Changing a nanobody against a DUF4258 domain-containing protein

The starting design was a 124-residue nanobody set against a DUF4258 domain-containing protein from the Terrabacteria group, with all three CDRs touching the target. All structures here were computer models, and the binding effects were predicted from their interfaces rather than measured.

Target sequence, possibly one domain of the full protein: MQFRYSRHSLERQVLRELPPGMAEVVFSQADNHYYDSLTRALVAVKRMLFQGVERDVALTYLWNVEQEIICITIHPLKDGQKERRVQNERWTPYESESAL

Starting nanobody: QVQLVESGGGLVQAGDSLRLACAASGITKNIIAMGWFRQAPGKEREYIARIFAGGDITYYADSVKGRYTISRDNAKNTAYLQMNSLKPEDTANYYCAAEDPRFDRATGKDQNYWGQGTQVTVSS

Folding the sequences together gives this model.
């Protein structure tokens, strides 16, 4: 599995000073994966420590034809935000195949 | 529930340009990407270009990189393939495809809808 970052994700990661490999952790250890009908992209969500607080952390990504994950954004969610997006059907379940 | 209609194929000479269009209709909110495949007689189908619905992220096969440009008109739910500097080797049936992420990725069915194809023939 290869990970690549879009121009937008690199700009936002610099602003947020994220640890190296956080996107890979969120993707590979996600509690759930979703399709986002508003952005038309995929979202991996993992409950984890983020800046000392347990939060749902969301990675927006796309699957490339060459077995490559393109990371678009990564950020924590507000409390209840995941549940609201699932409930209003903006986010629908997506089953991602785990790769070796 | 999604229908894809290709247009723009034809017979051209080497060095010419063509622009293919693929119009999507139906329930298009679930289309995450659109792309083009081509298949010459007796050859395997080749994935040549792909664009995500956001319009910023593209893929091109090495065989067409630098000569082909894929683009998308979000208002018309249409993807375009601009083909420049055409070669006889580009002769093929060209298929539009669309991806719906609700299909099972374990089976490799990432392209869930297909057009009927449009023939491109490039003569010397």
């Amino acid at each position: 599995m290869q990970f690549r970052y879009s121009r937008h994700s690199l700009e936002r990661q610099v602003l947020r000073e994220l640890p190296p490999g956080m996107a890979e952790v969120v993707f590979s250890q996600a509690d759930n994966h979703y399709y986002d009908s508003l952005t038309r992209a995929l979202v991996a969500v993992k409950r984890m420590l983020f800046q000392g607080v347990e939060r749902d952390v969301a990675l927006t990504y796309l699957w490339n034809v060459e077995q490559e994950i393109i990371c678009i954004t990564i950020h924590p969610l507000k409390d209840g935000q995941k549940e609201r997006r699932v409930q209003n059907e903006r986010w629908t379940p997506y089953e991602s195949e785990s790769a070796l | 529930q999604v229908q894809l209609v290709e247009s723009g194929g034809g017979l051209v000479q080497a060095g010419d340009s063509l622009r293919l269009a693929c119009a999507a209709s139906g329930i298009t909110k679930n289309i995450i990407a659109m792309g083009w495949f081509r298949q010459a007689p007796g050859k395997e189908r080749e994935y040549i270009a792909r664009i995500f619905a956001g319009g910023d992220i593209t893929y091109y096969a090495d065989s067409v990189k630098g000569r082909y440009t894929i683009s998308r008109d979000n208002a018309k739910n249409t993807a375009y393939l601009q083909m420049n500097s055409l070669k006889p080797e580009d002769t093929a049936n060209y298929y539009c495809a669309a991806e719906d992420p609700r299909f099972d990725r374990a089976t490799g069915k990432d392209q869930n809808y297909w057009g009927q194809g449009t023939q491109v023939t490039v003569s010397s």

Numbering runs sequentially along each chain, with no antibody scheme. In CDR1, the backbone of K29 hydrogen-bonded to target Y35, while I32 nestled against target Y35, R40, A41, L42 and L62. In CDR2, R50 hydrogen-bonded to the backbone of target W63, and D56 to target H8. Binder F52 rested on target L62, and binder I57 on target I70. Binder R50, Y59 and framework Y47 gathered around target V65, with Y59 also reaching target E66. In CDR3, P101 lay against target Y35 and Y94, and R105 both touched and hydrogen-bonded to that Y94.

Each design was made from the best one so far, which I call the baseline, and compared with it.

1. A to H at position 53 outperformed the starting design in the prediction. This CDR2 alanine had only grazed target R40, whereas histidine settled against it. The backbones of binder T28, K29 and I31 also gained hydrogen bonds to R40. A likely reading is that the polar ring helped hold the arginine where CDR1 could reach it. H53 joined the baseline.

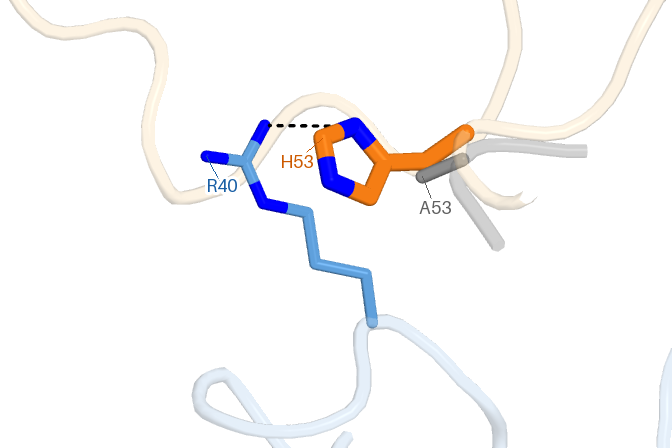
A to H at position 53 beside target R40, with the old side chain gray, the new one orange and target residues blue, as in all the close-ups. Only one of the repeated predictions is pictured each time, with dashes for its possible hydrogen bonds; the text goes by what most predictions agree on, which may be fewer bonds.

2. P to A at position 101 was expected to weaken binding greatly. In the baseline, this CDR3 proline sat against target Y35, L42 and Y94. With alanine, the model found no reliable placement for the binder. Proline offers a nonpolar ring and restrains the backbone, so the change may have cost both contact surface and loop shape. P101 stayed.

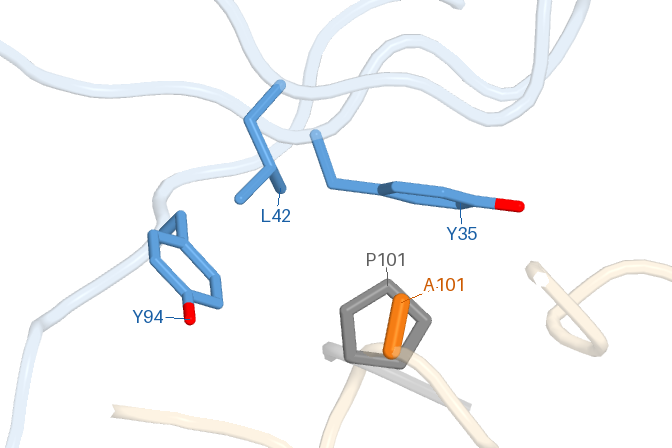
P to A at position 101, with target Y35, L42 and Y94.

3. The binder bearing K to S at position 29 was predicted to fall far below the baseline, and the change was dropped. K29 in CDR1 had hydrogen-bonded to target Y35 and R40, and the variant had no dependable pose. Those bonds came from the backbone, which serine also has, so the contacts do not explain the loss.

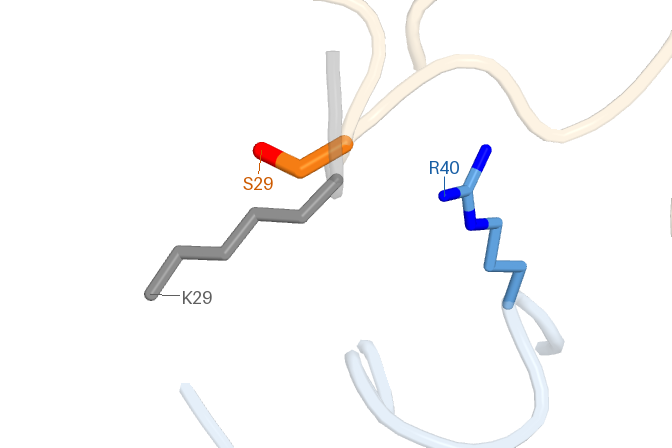
K to S at position 29, with target R40.

4. K to S at position 29 plus N to S at position 30 sent predicted binding sharply down. Alongside the backbone bonds from K29, binder N30 had leaned on target Y35. No convincing complex emerged with the serines. The change at 29 had already done comparable damage alone, so this said little about position 30. Neither was kept.

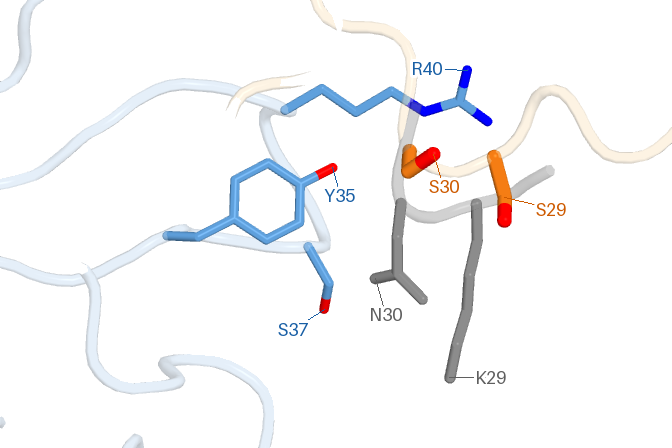
K to S at positions 29 and N to S at 30, with target Y35, S37 and R40.

5. N to S at position 30, checked alone, looked like a major downgrade in the model. Serine is shorter than asparagine and would offer less surface to the ring of target Y35. That might have mattered on this baseline, but the variant's position was too uncertain to confirm it. N30 remained.

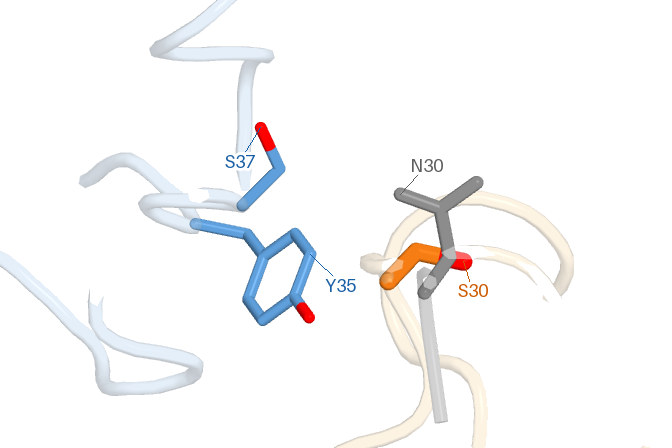
N to S at position 30, laid onto the earlier design's pose, with target Y35 and S37.

6. Were the binder to take on N to S at position 30 and H to L at position 53, the predicted result would be a large loss of binding. The original residues had touched target Y35 and R40, respectively, and the variant could not be placed reliably. Leucine lacks histidine's polar ring, but the serine alone had been enough for such a drop, so leucine's effect was unresolved. Both were discarded.

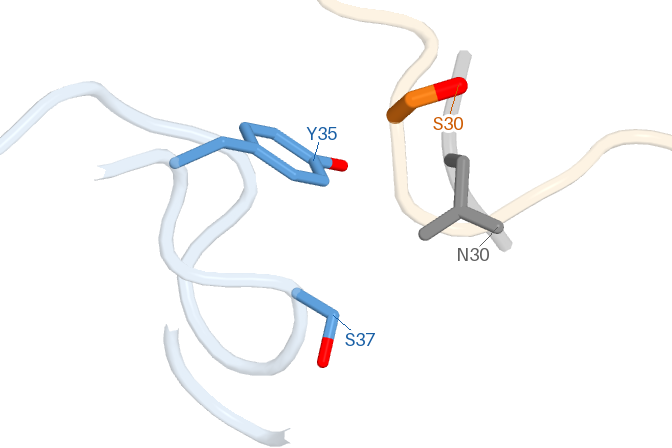
N to S at position 30, laid onto the earlier design's pose, with target Y35 and S37.

7. F to V at position 52 underperformed the baseline in the prediction, though less severely than the preceding losses. The CDR2 phenylalanine had rested on target L62, and valine left the pose uncertain. Both are hydrophobic, which suggests that reach or a broad aromatic face mattered here too. F52 was retained.

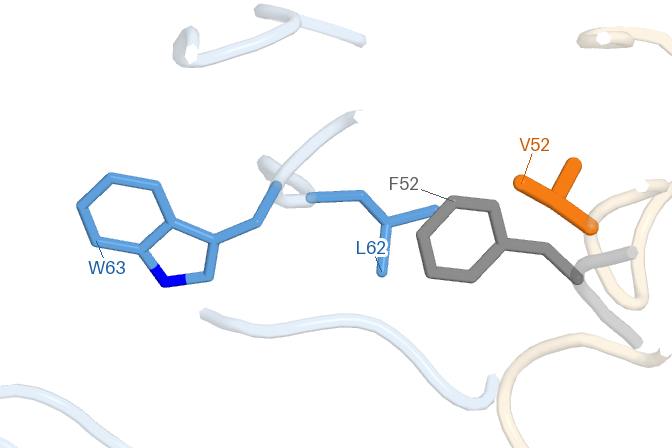
F to V at position 52, with target L62 and W63.

8. H to I at position 53 with P to N at position 101 was expected to weaken binding severely. The pair replaced the ring beside target R40 with a branched hydrocarbon, and the proline against target Y35, L42 and Y94 with a polar amide. No trustworthy pose resulted. Either change could have been responsible, and neither was carried forward.

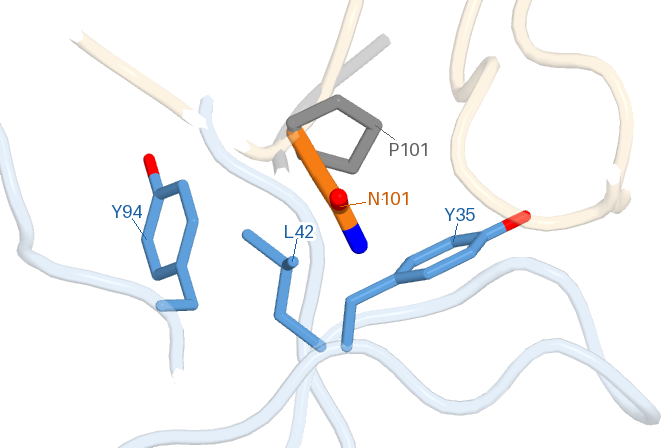
P to N at position 101, laid onto the earlier design's pose, with target Y35, L42 and Y94.

9. The binder bearing K to D at position 29 did far worse than the baseline in the model. The backbone at this position had bonded to target Y35 and R40, and the variant found no settled placement. Charge reversal could not be the whole explanation, since neutral serine had also fared badly. Perhaps CDR1 was easily disturbed in this baseline. K29 stayed.

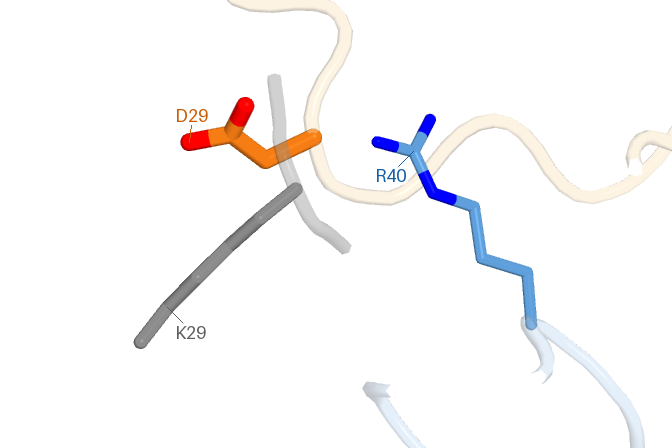
K to D at position 29, with target R40.

10. H to D at position 53 took predicted binding a long way down. An acid beside target R40 might suggest a salt bridge, but the model produced no credible complex. Aspartate lacks the ring that had lain against the arginine, and it may also have drawn R40 away from the CDR1 backbone. Histidine was kept.

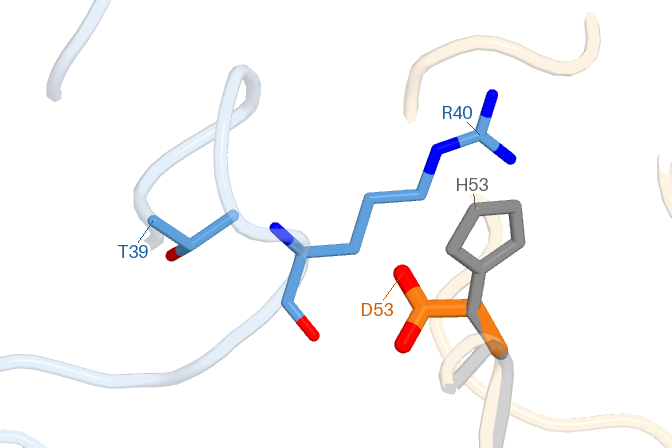
H to D at position 53, laid onto the earlier design's pose, with target T39 and R40.

11. R to S at position 102 and A to D at position 106, checked together, looked like a steep computed downgrade. In CDR3, R102 had only brushed target Y35 and T92, and A106 had no lasting contact. Such sparse contacts do not explain why the pose became unreliable. The pair made the loop more negative, possibly a poor match for nearby target E95, but neither change was isolated or kept.

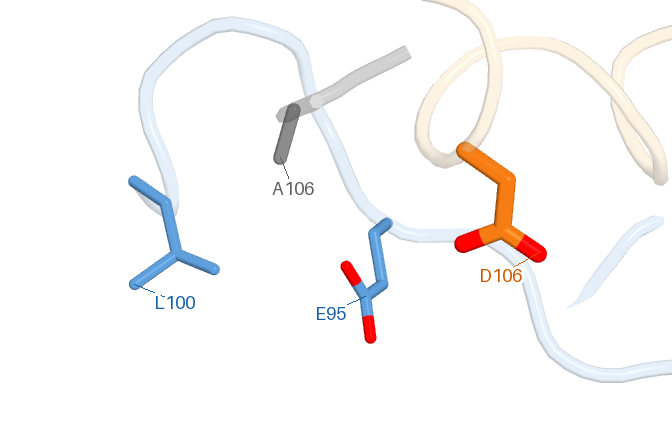
A to D at position 106, laid onto the earlier design's pose, with target E95 and L100.

12. Were the binder to adopt H to E at position 53, the expected result would be a heavy loss of binding. Glutamate reaches farther than aspartate, yet it too gave no dependable pose in place of the histidine against target R40. The two acids together suggested that opposite charge could not substitute for the ring's fit. The baseline was unchanged.

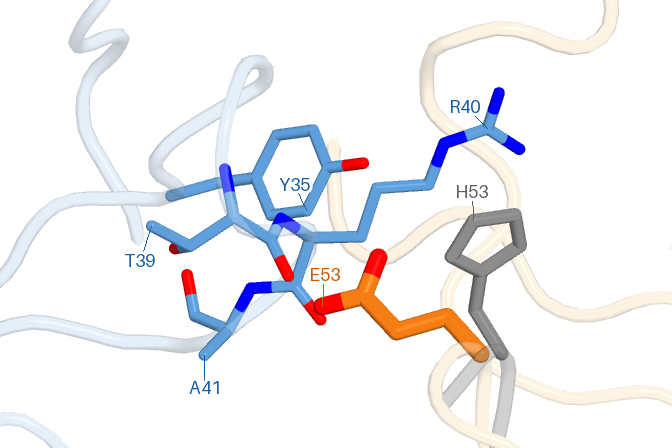
H to E at position 53, laid onto the earlier design's pose, with target Y35, T39, R40 and A41.

13. G to F at position 55 with D to L at position 110 beat the baseline in the prediction. The CDR2 glycine had made no lasting contact, while phenylalanine reached target A41, L62 and I72, a nonpolar patch well suited to an aromatic ring. Position 110 in CDR3 had no steady contact before or after. The new packing is the more visible explanation, but the changes were never separated, so the gain belongs to the pair. Both entered the baseline.

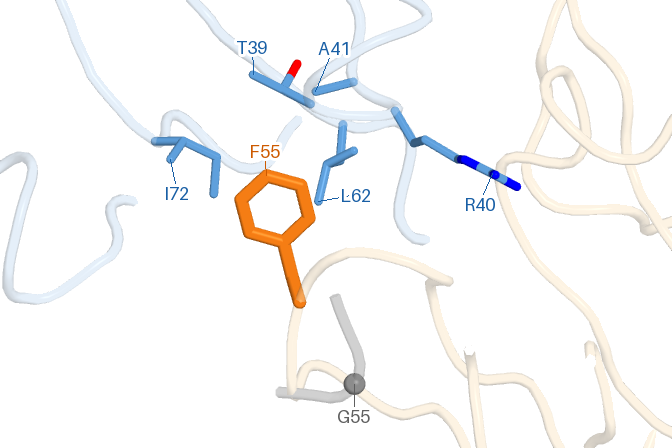
G to F at position 55, with the old binder laid onto the new pose and target T39, R40, A41, L62 and I72 drawn.

14. P to A at position 101, made on this new baseline, was expected to weaken binding greatly. This time there was a pose to inspect. Alanine still touched target Y35 but no longer reached L42 or Y94. In CDR1, K29 picked up contact with target S37 but lost its backbone bond to R40, and N30 came off Y35. The proline therefore seemed to support the seating of CDR1 as well as its own patch, and it stayed.

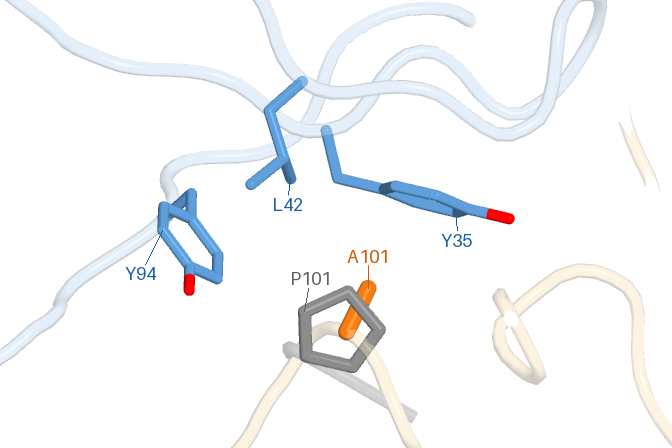
P to A at position 101, with target Y35, L42 and Y94.

15. The binder bearing E to Q at position 99 outperformed the baseline in the model. Neither residue made steady contact with the target from this CDR3 position, but binder R50 gained a hydrogen bond to target N64. Removing the negative charge may have freed R50 to face the target, although the contacts do not establish that link. Q99 was carried forward.

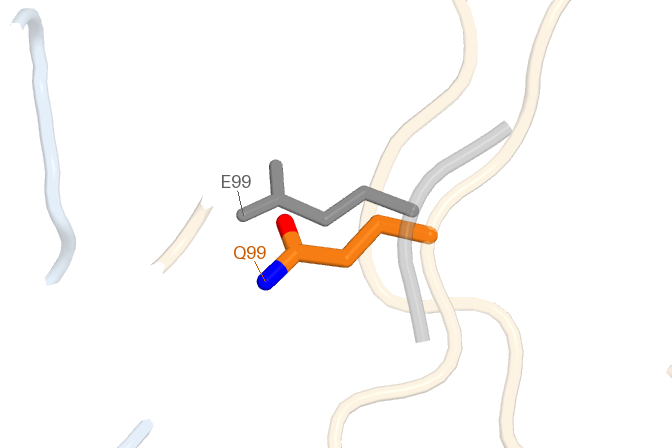
E to Q at position 99, with no target residue close enough to be drawn.

16. R to L at position 50 drove predicted binding far below the baseline. The CDR2 arginine had lain along target N64, hydrogen-bonding to both its side chain and its backbone. Leucine, which cannot make those bonds, touched target V65 instead, and the pose shifted. Binder Y47, F52 and Y59 gained contacts with target V65, I70 and R4, respectively. However, binder I32 lost target A41 and L62, and binder I57 lost target I70. The arginine's polar anchoring apparently kept the hydrophobic contacts aligned, and it was retained.

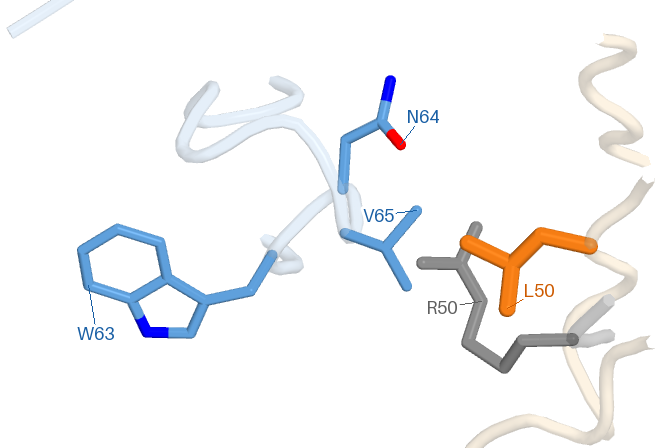
R to L at position 50, with target W63, N64 and V65.

17. K to S at position 29 with N to S at position 30, checked on the current baseline, looked like a wash in the prediction. The S29 backbone kept the bond to target R40 and added one to Y35. S30 only skimmed Y35, and binder R105 lost contact with target E95. The same pair had been very costly earlier, so the intervening changes had probably made the interface less dependent on these side chains. With no gain, the serines were not adopted.

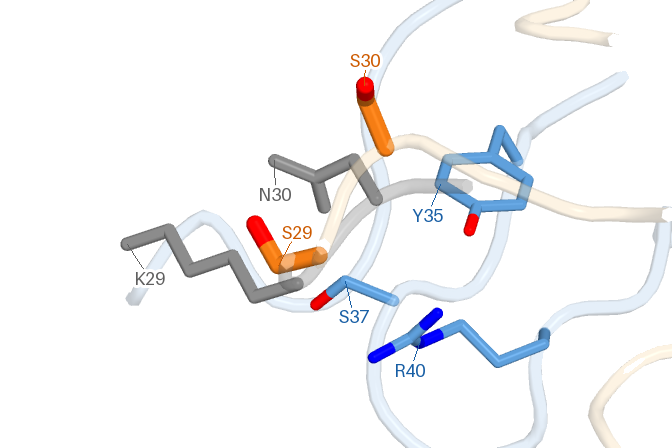
K to S at position 29 and N to S at position 30, with target Y35, S37 and R40.

The best overall was design 15, carrying A to H at position 53, G to F at 55, E to Q at 99 and D to L at 110. It was predicted to bind far better than the start, with a confidently modelled interface.

Final nanobody: QVQLVESGGGLVQAGDSLRLACAASGITKNIIAMGWFRQAPGKEREYIARIFHGFDITYYADSVKGRYTISRDNAKNTAYLQMNSLKPEDTANYYCAAQDPRFDRATGKLQNYWGQGTQVTVSS

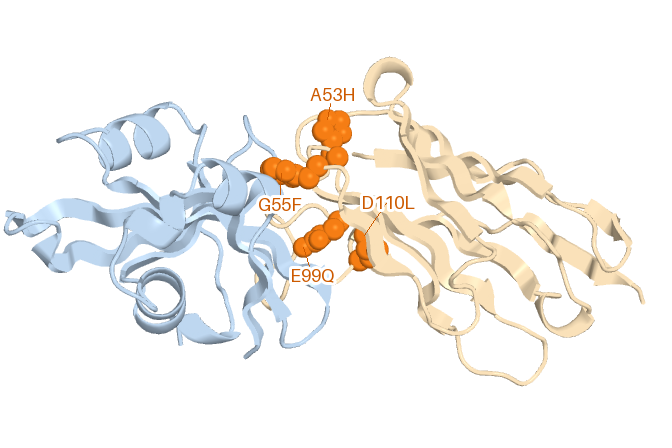
The whole final complex, with the target pale blue, the binder pale orange and side chains that differ from the start as orange spheres.

For this target, the predictions favor broad nonpolar coverage of its strands, held in place by polar anchors. Target R40 took hydrogen bonds from the backbone of binder T28, K29 and I31, and suited histidine at 53, which both lay against it and hydrogen-bonded to it in the final model. Target N64 was best served by the long hydrogen-bond donor R50.

Between those anchors, the models favor hydrophobic I32 across target Y35, R40, A41, L42 and L62, aromatic F52 on L62, and proline at 101 against Y35, L42 and Y94. Binder F55 covered target A41, L62 and I72, though its benefit was seen only together with L110. Binder I57 and Y59 extended the coverage to target I70 and V65. Away from direct contact, neutral glutamine was preferred to glutamate at 99.

The predictions argue against acids at 53, leucine at 50, valine at 52, alanine at 101, and the S102 and D106 pair. K29 and N30 remain the safer choices, since replacing them was costly on an earlier baseline and brought no gain on the final one.